The site on this monooxygenase from Pseudomonadota posed a mixed chemical problem: a binder had to accommodate exposed methionines and other nonpolar side chains alongside charged residues and the polar backbone of β-strands. All structures and binding outcomes described here were computed, not measured.

Target sequence: MAQLVSITLQDTNDGRMIADAIRQDNPGVETLSMPGALKLDRAGDLVIRASTVSEKLGREWDPQEIHMTMISMAGNLDEDDDYFALSWNR

Starting minibinder, 92 residues: SNLGEYSAKEALEAVEAVLKEIKKDAPRGPVKIPPAAVYILLEKLIAPSASEEEKDEAFDRLEEVLEEDYPEYLVEDEEYERRRRERRERRQ

A model of the two together, with the target as the first chain:
């Protein structure tokens, strides 16, 4: 069974738009809605692309801004100017 | 989501449920929890009508839960330490 990576976001307008971007770029992602929070799980890996998030927000978004919305992450982090990515076994 | 609709105690219980869900990921590798984000989640869930005493009790309990049950997941977080300090100073 593939290991799930996970990111948990605040259920705010920004958090919902970031979640939409994640679902667009990561087929098979599952969303769990909790009071004030959205947990997104995916088998293997998950990528958050600055370009897709910027499109959803209608403004430029830097991957470093994720830390303003994120409640937790699970997985090995690989971040760059263009993306924030999680994977296992790295 | 039901932001601002919980008693302080119910909001804490909801935050604890979020933390338990996050912890399910832990056995297989690194889980990182910025504690300021959890503090902010609790703030957002608590109804504006909650008394300051009820809020203080909930935040005190949240700090205990984080330090006792989640210490290996907490990242260093200057905003968390600032918020903790400000709340404690306000109560003095």
């Amino acid at each position: 069974m593939a290991q799930l990576v996970s990111i948990t976001l605040q259920d705010t307008n920004d958090g919902r738009m970031i979640a939409d971007a994640i679902r667009q770029d990561n087929p098979g992602v599952e969303t769990l809605s909790m009071p004030g929070a959205l947990k997104l799980d995916r088998a293997g890996d998950l990528v958050i692309r600055a370009s897709t998030v910027s499109e959803k927000l209608g403004r430029e978004w830097d991957p470093q801004e994720i830390h303003m919305t994120m409640i937790s992450m699970a997985g090995n982090l690989d971040e760059d100017d263009d993306y924030f990515a999680l994977s296992w076994n790295r | 989501s039901n932001l601002g609709e919980y008693s302080a105690k119910e909001a804490l219980e909801a935050v604890e449920a979020v933390l338990k869900e996050i912890k399910k990921d832990a056995p297989r590798g690194p889980v990182k929890i910025p504690p300021a984000a959890v503090y902010i989640l609790l703030e957002k869930l608590i109804a504006p009508s909650a008394s300051e005493e009820e809020k203080d009790e909930a935040f005190d309990r949240l700090e205990e839960v984080l330090e006792e049950d989640y210490p290996e997941y907490l990242v260093e977080d200057e905003e968390y330490e600032r918020r903790r300090r400000e709340r404690r100073e306000r109560r003095q």

Each candidate was made from the incumbent, the best design up to that point, and compared with it. Residues belong to the binder unless assigned to the target.

The first candidate was Y6L+R28I. Both positions lay in loops, Y6 against target P35 and R28 against target Q3. Following these mutations, predicted binding was weaker than for the starting design. I28 moved to target L4 and W88, while L6 made no lasting contact. Losing the aromatic ring against proline may have outweighed the gain.

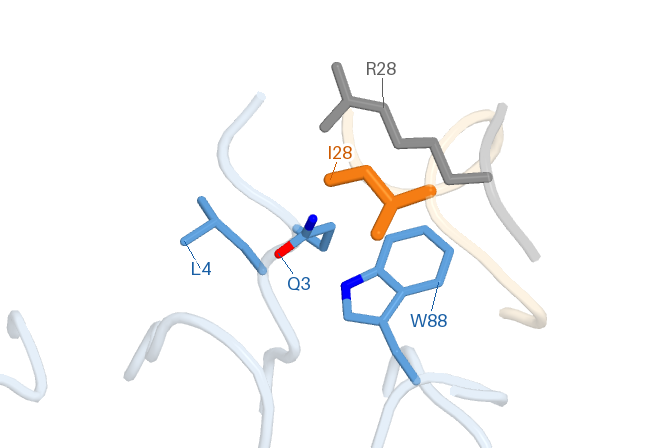
R28I is shown with target Q3, L4 and W88, with the old side chain gray, the new one orange and target residues blue. These views use one predicted model apiece and draw its polar contacts as dashes; the text counts only contacts that most of the models share.

Next, K32I+A36G was examined. K32, in the binder's strand, lay against target M73 and shared a backbone hydrogen bond with it; A36 in helix 2 had no steady partner. Predicted binding was enhanced, and the candidate became the incumbent. I32 kept both interactions, G36 remained free, and target Q10 exchanged its hydrogen bond with binder K44 for one with the backbone of binder A37. A nonpolar, β-branched residue plausibly suited a strand beside methionine, although neither mutation was tested alone.

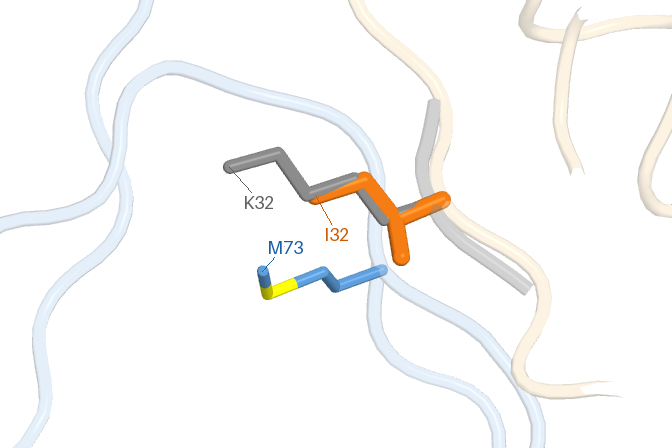
K32I is shown beside target M73.

L3F+A14L altered a loop leucine that grazed target D11 and G36, and a helix 1 alanine resting on target P35. The predicted affinity roughly equalled that of the incumbent, which was retained. F3 settled against target D11, T12 and G36, and L14 still met target P35. Contacts lost by binder A37 and L45 may have offset the additions.

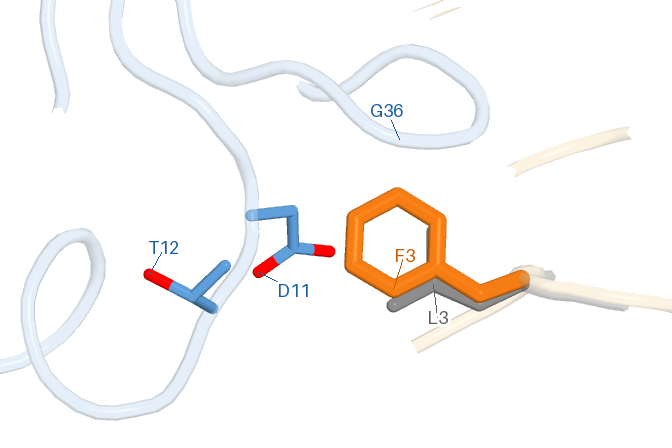
L3F is shown with target D11, T12 and G36.

I32L+L41H changed the strand residue paired with target M73 and a helix 2 leucine lying on target G36. In the prediction, this variant performed far worse than the incumbent. L32 preserved the pairing and H41 reached target G36 and I71, but binder V18 and L45 lost contacts. A polar imidazole on a nonpolar surface, or the loss of β-branching in the strand, could have been responsible.

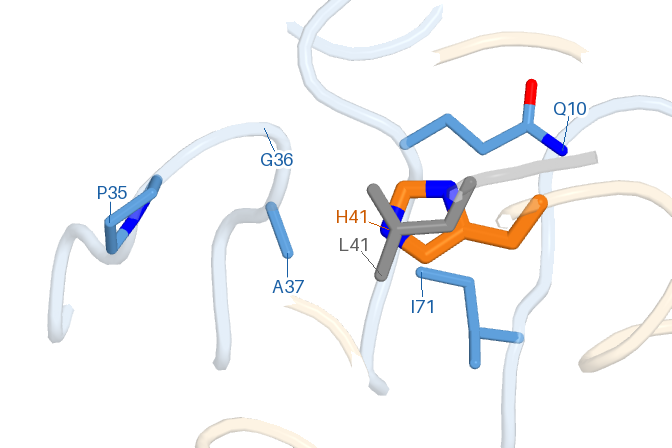
L41H is shown with target Q10, P35, G36, A37 and I71.

P30E+I40L+K44G replaced a loop proline that touched target W88 and hydrogen-bonded to the backbone of target G75, plus two helix 2 residues that skimmed target Q10. Following these mutations, the target was predicted to be bound far more weakly. E30 retained the backbone bond but left the tryptophan, L40 stayed marginal, and G44 had no partner. Removing proline and placing glycine in a helix may both have loosened the binder.

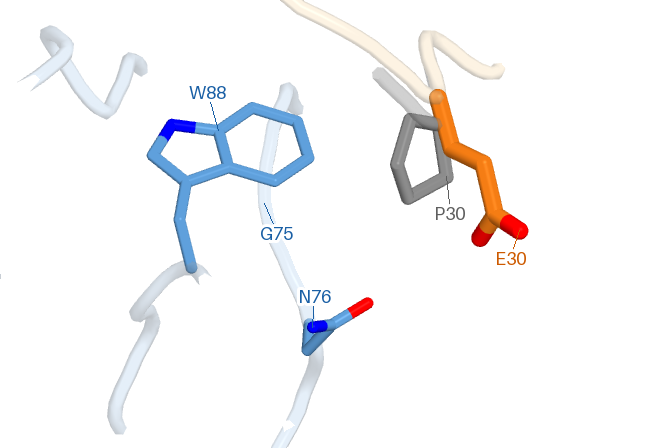
P30E is shown with target G75, N76 and W88.

I22E+D25Q was then examined in helix 1, where I22 rested on target T8 and S72, and D25 formed a salt bridge with target K39. Computed binding was greatly diminished. E22 hydrogen-bonded to both target hydroxyls, and Q25 lay against target S6 and A74 without the salt bridge. The new bonds probably could not repay the lost ion pair and the partial burial of a carboxylate.

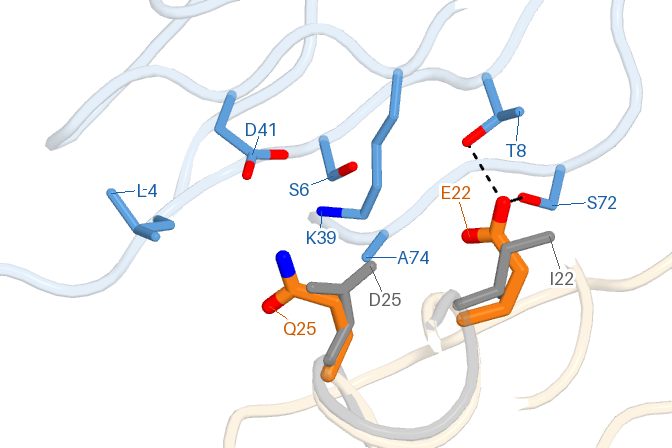
I22E+D25Q is shown with target S6, T8, K39, S72 and A74.

S1L+P30I+L45M changed the N-terminal serine on target D11, the loop proline on target W88, and a helix 2 leucine on target P35. The modelled affinity trailed that of the incumbent. M45 covered target P35 and G36, but L1 disengaged and I30 kept only its backbone bond. This was again consistent with a preference for proline at position 30, without isolating it.

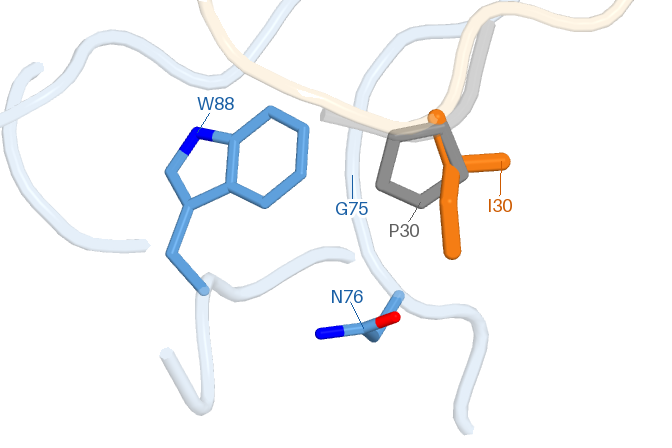
P30I is shown with target G75, N76 and W88.

D25G+L45T replaced the aspartate paired with target K39 and the leucine against target P35. This variant was predicted to perform far worse than the incumbent. G25 only brushed the lysine, T45 had no steady contact, and binder Y6 also left target P35. Likely costs included the missing salt bridge, the uncovered proline and a less stable helix 1.

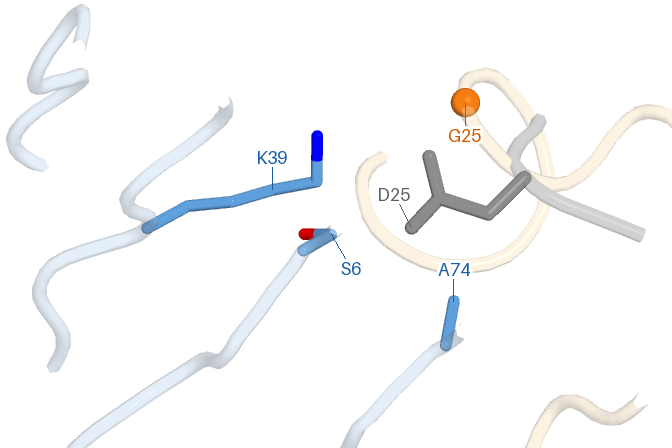
D25G is shown with target S6, K39 and A74.

V31F+P34L altered the strand, where V31 touched target A74 and P34 made only glancing contact with target M70, I71 and S72. Following these mutations, predicted binding was stronger, and both were carried forward. F31 stayed on target A74, while L34 met target H67, M70 and I71 and formed a backbone hydrogen bond with that isoleucine. Leucine has the amide hydrogen that proline lacks, so extended strand pairing was a plausible explanation, though F31 may have contributed.

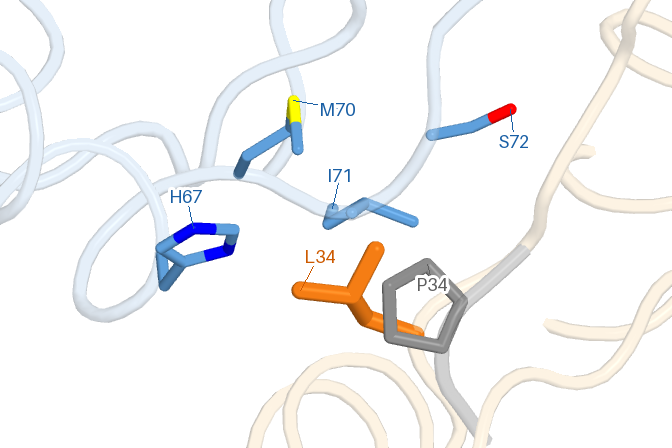
P34L is shown with target H67, M70, I71 and S72.

I22F+D25L was examined on this background. I22 now touched target T8 and K39, and D25 hydrogen-bonded to target S6 besides forming its salt bridge. Predicted binding was sharply diminished. F22 contacted target T8, I71 and S72, whereas L25 lay against target S6 with neither polar interaction. Leaving target K39 without this partner was probably costly, and the larger ring may also have fitted poorly.

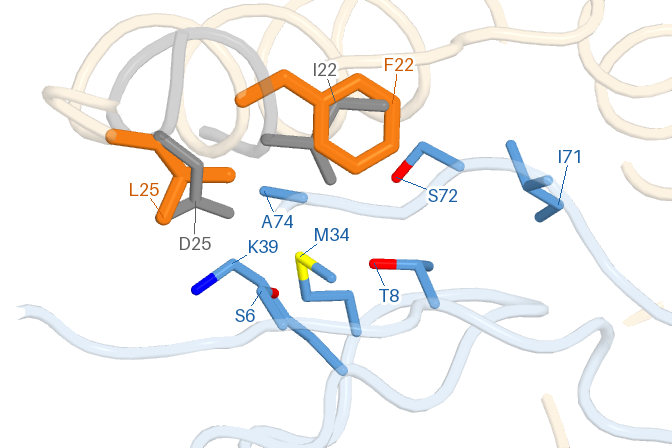
I22F+D25L is shown with target S6, T8, K39, I71 and S72.

I32P+L34R+L45V changed the strand residues paired with target M73 and I71, and the leucine on target P35. The computed affinity fell far short of the incumbent's. P32 bonded to target S72 but lost its backbone pairing with target M73, as did P30 with target G75. R34 kept its pairing and bonded to the backbone of target H67, while V45 made only faint contact. Proline's missing amide hydrogen probably disrupted the shared sheet, although the other mutations could also have mattered.

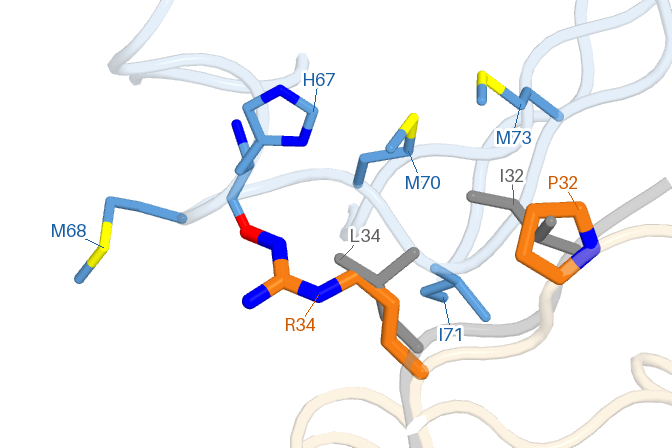
I32P+L34R is shown with target H67, M70, I71 and M73.

A14G+L34G removed the methyl group on target P35 and the side chain spanning target H67, M70 and I71. In the model, this variant performed worse than the incumbent. G34 retained only its backbone bond, G14 scarcely reached target P35, and binder Y6 lost that proline too. Backbone pairing apparently did not compensate for reduced nonpolar contact and greater flexibility.

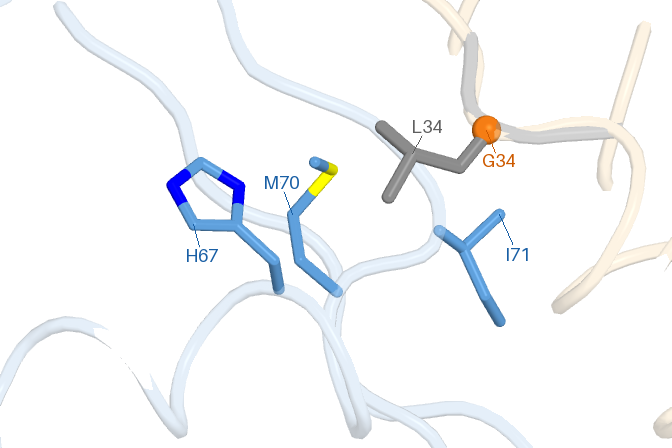
L34G is shown with target H67, M70 and I71.

I40Y+D77E+Y80F changed a helix 2 residue that grazed target Q10 and two helix 4 residues without steady target contacts. Following these mutations, the target was predicted to be bound more tightly, and the candidate became the incumbent. Y40 lay against target Q10, E77 and the unchanged E81 hydrogen-bonded to target H67, and F80 met target H67, M70 and M73. A longer acid and a ring without a hydroxyl plausibly helped helix 4 engage, but individual contributions were unresolved.

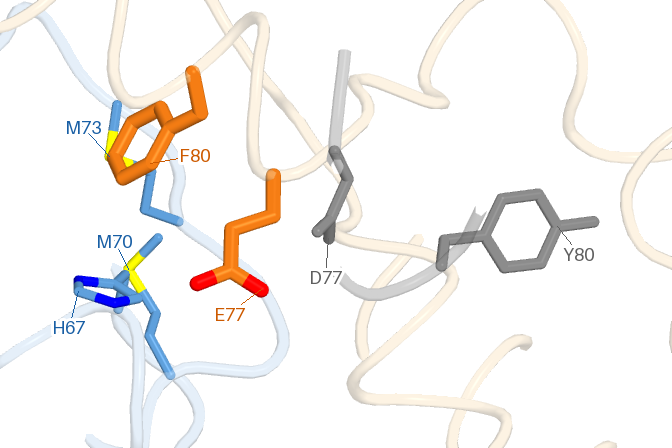
D77E+Y80F is shown with target H67, M70 and M73, with the old binder laid onto the new pose.

Next, I22K+F80Y was examined, altering the isoleucine on target T8 and K39 and the phenylalanine on target H67, M70 and M73. Modelled binding was greatly diminished. K22 hydrogen-bonded to target S6 and T8 but brought positive charge close to target K39, and Y80 lost target M73. Charge repulsion and a hydroxyl near the methionines were both plausible penalties.

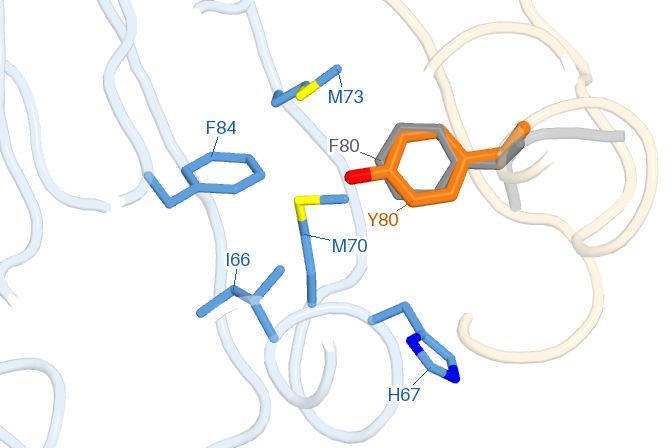
F80Y is shown with target I66, H67, M70, M73 and F84.

V38A+R88G replaced a helix 2 valine that skimmed target I71 and a helix 4 arginine that touched target Q64, bonded to the backbone of target D80 and formed a salt bridge with target D81. The predicted affinity trailed that of the incumbent. Neither new residue held a target contact, and losing the arginine from this acidic patch seemed the likelier cost.

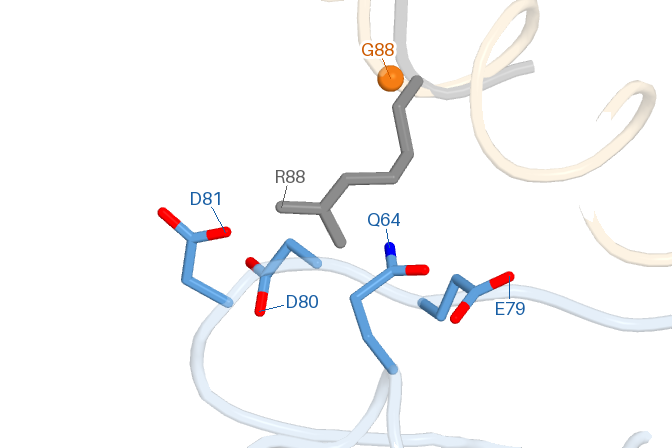
R88G is shown with target Q64, E79, D80 and D81.

V38L+R88H changed the same valine near target I71 and the same arginine on target Q64, D80 and D81. This variant was predicted to perform worse than the incumbent. L38 made fuller contact with target I71, but H88 had no steady partner. Histidine, shorter and mostly neutral, presumably could not replace arginine.

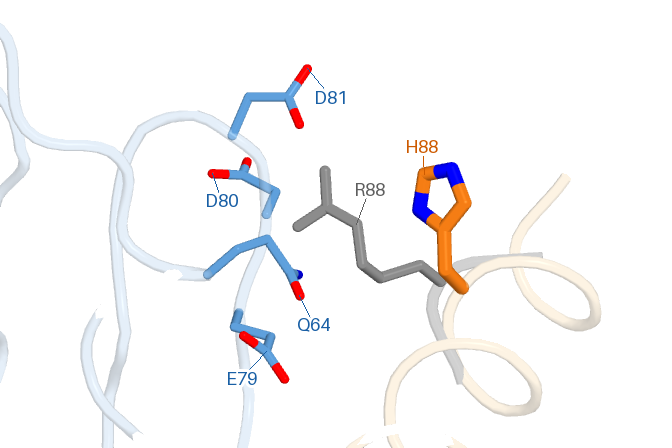
R88H is shown with target Q64, E79, D80 and D81.

The best design overall carried V31F+K32I+P34L+A36G+I40Y+D77E+Y80F. It was predicted to bind far better than the starting design, with a confidently modelled interface.

Final sequence: SNLGEYSAKEALEAVEAVLKEIKKDAPRGPFIILPGAVYYLLEKLIAPSASEEEKDEAFDRLEEVLEEDYPEYLVEEEEFERRRRERRERRQ

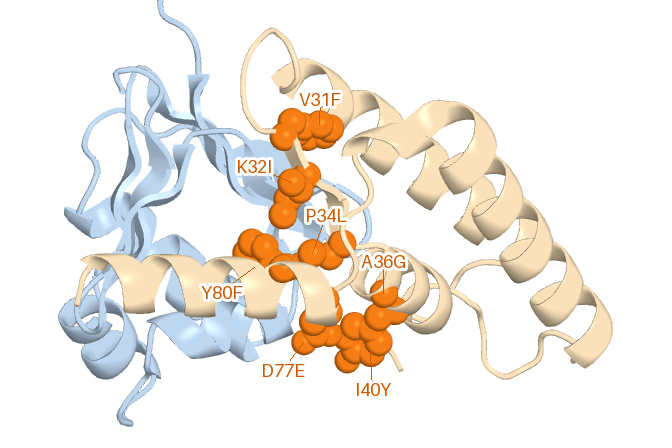
The whole final complex is shown with the target pale blue, the binder pale orange and side chains that differ from the start as orange spheres.

The predictions favored a binder whose backbone at positions 30, 32 and 34 paired with target G75, M73 and I71, carrying proline at 30 and nonpolar side chains at 31, 32 and 34. In helix 1, they favored isoleucine at 22 and aspartate at 25 beside target K39. Y6, A14, L41 and L45 supplied nonpolar cover for target P35 and G36, and Y40 met target Q10. In helix 4, the preferred combination placed glutamates at 77 and 81 by target H67, phenylalanine at 80 against the target methionines, and arginine at 88 facing target D81.

Because mutations always came in groups, preferences at single positions remained inferences. With that limit, the predictions favored avoiding charged or aromatic residues at 22, loss of the acid at 25, proline at 32, histidine at 41, and shorter side chains at 45 and 88.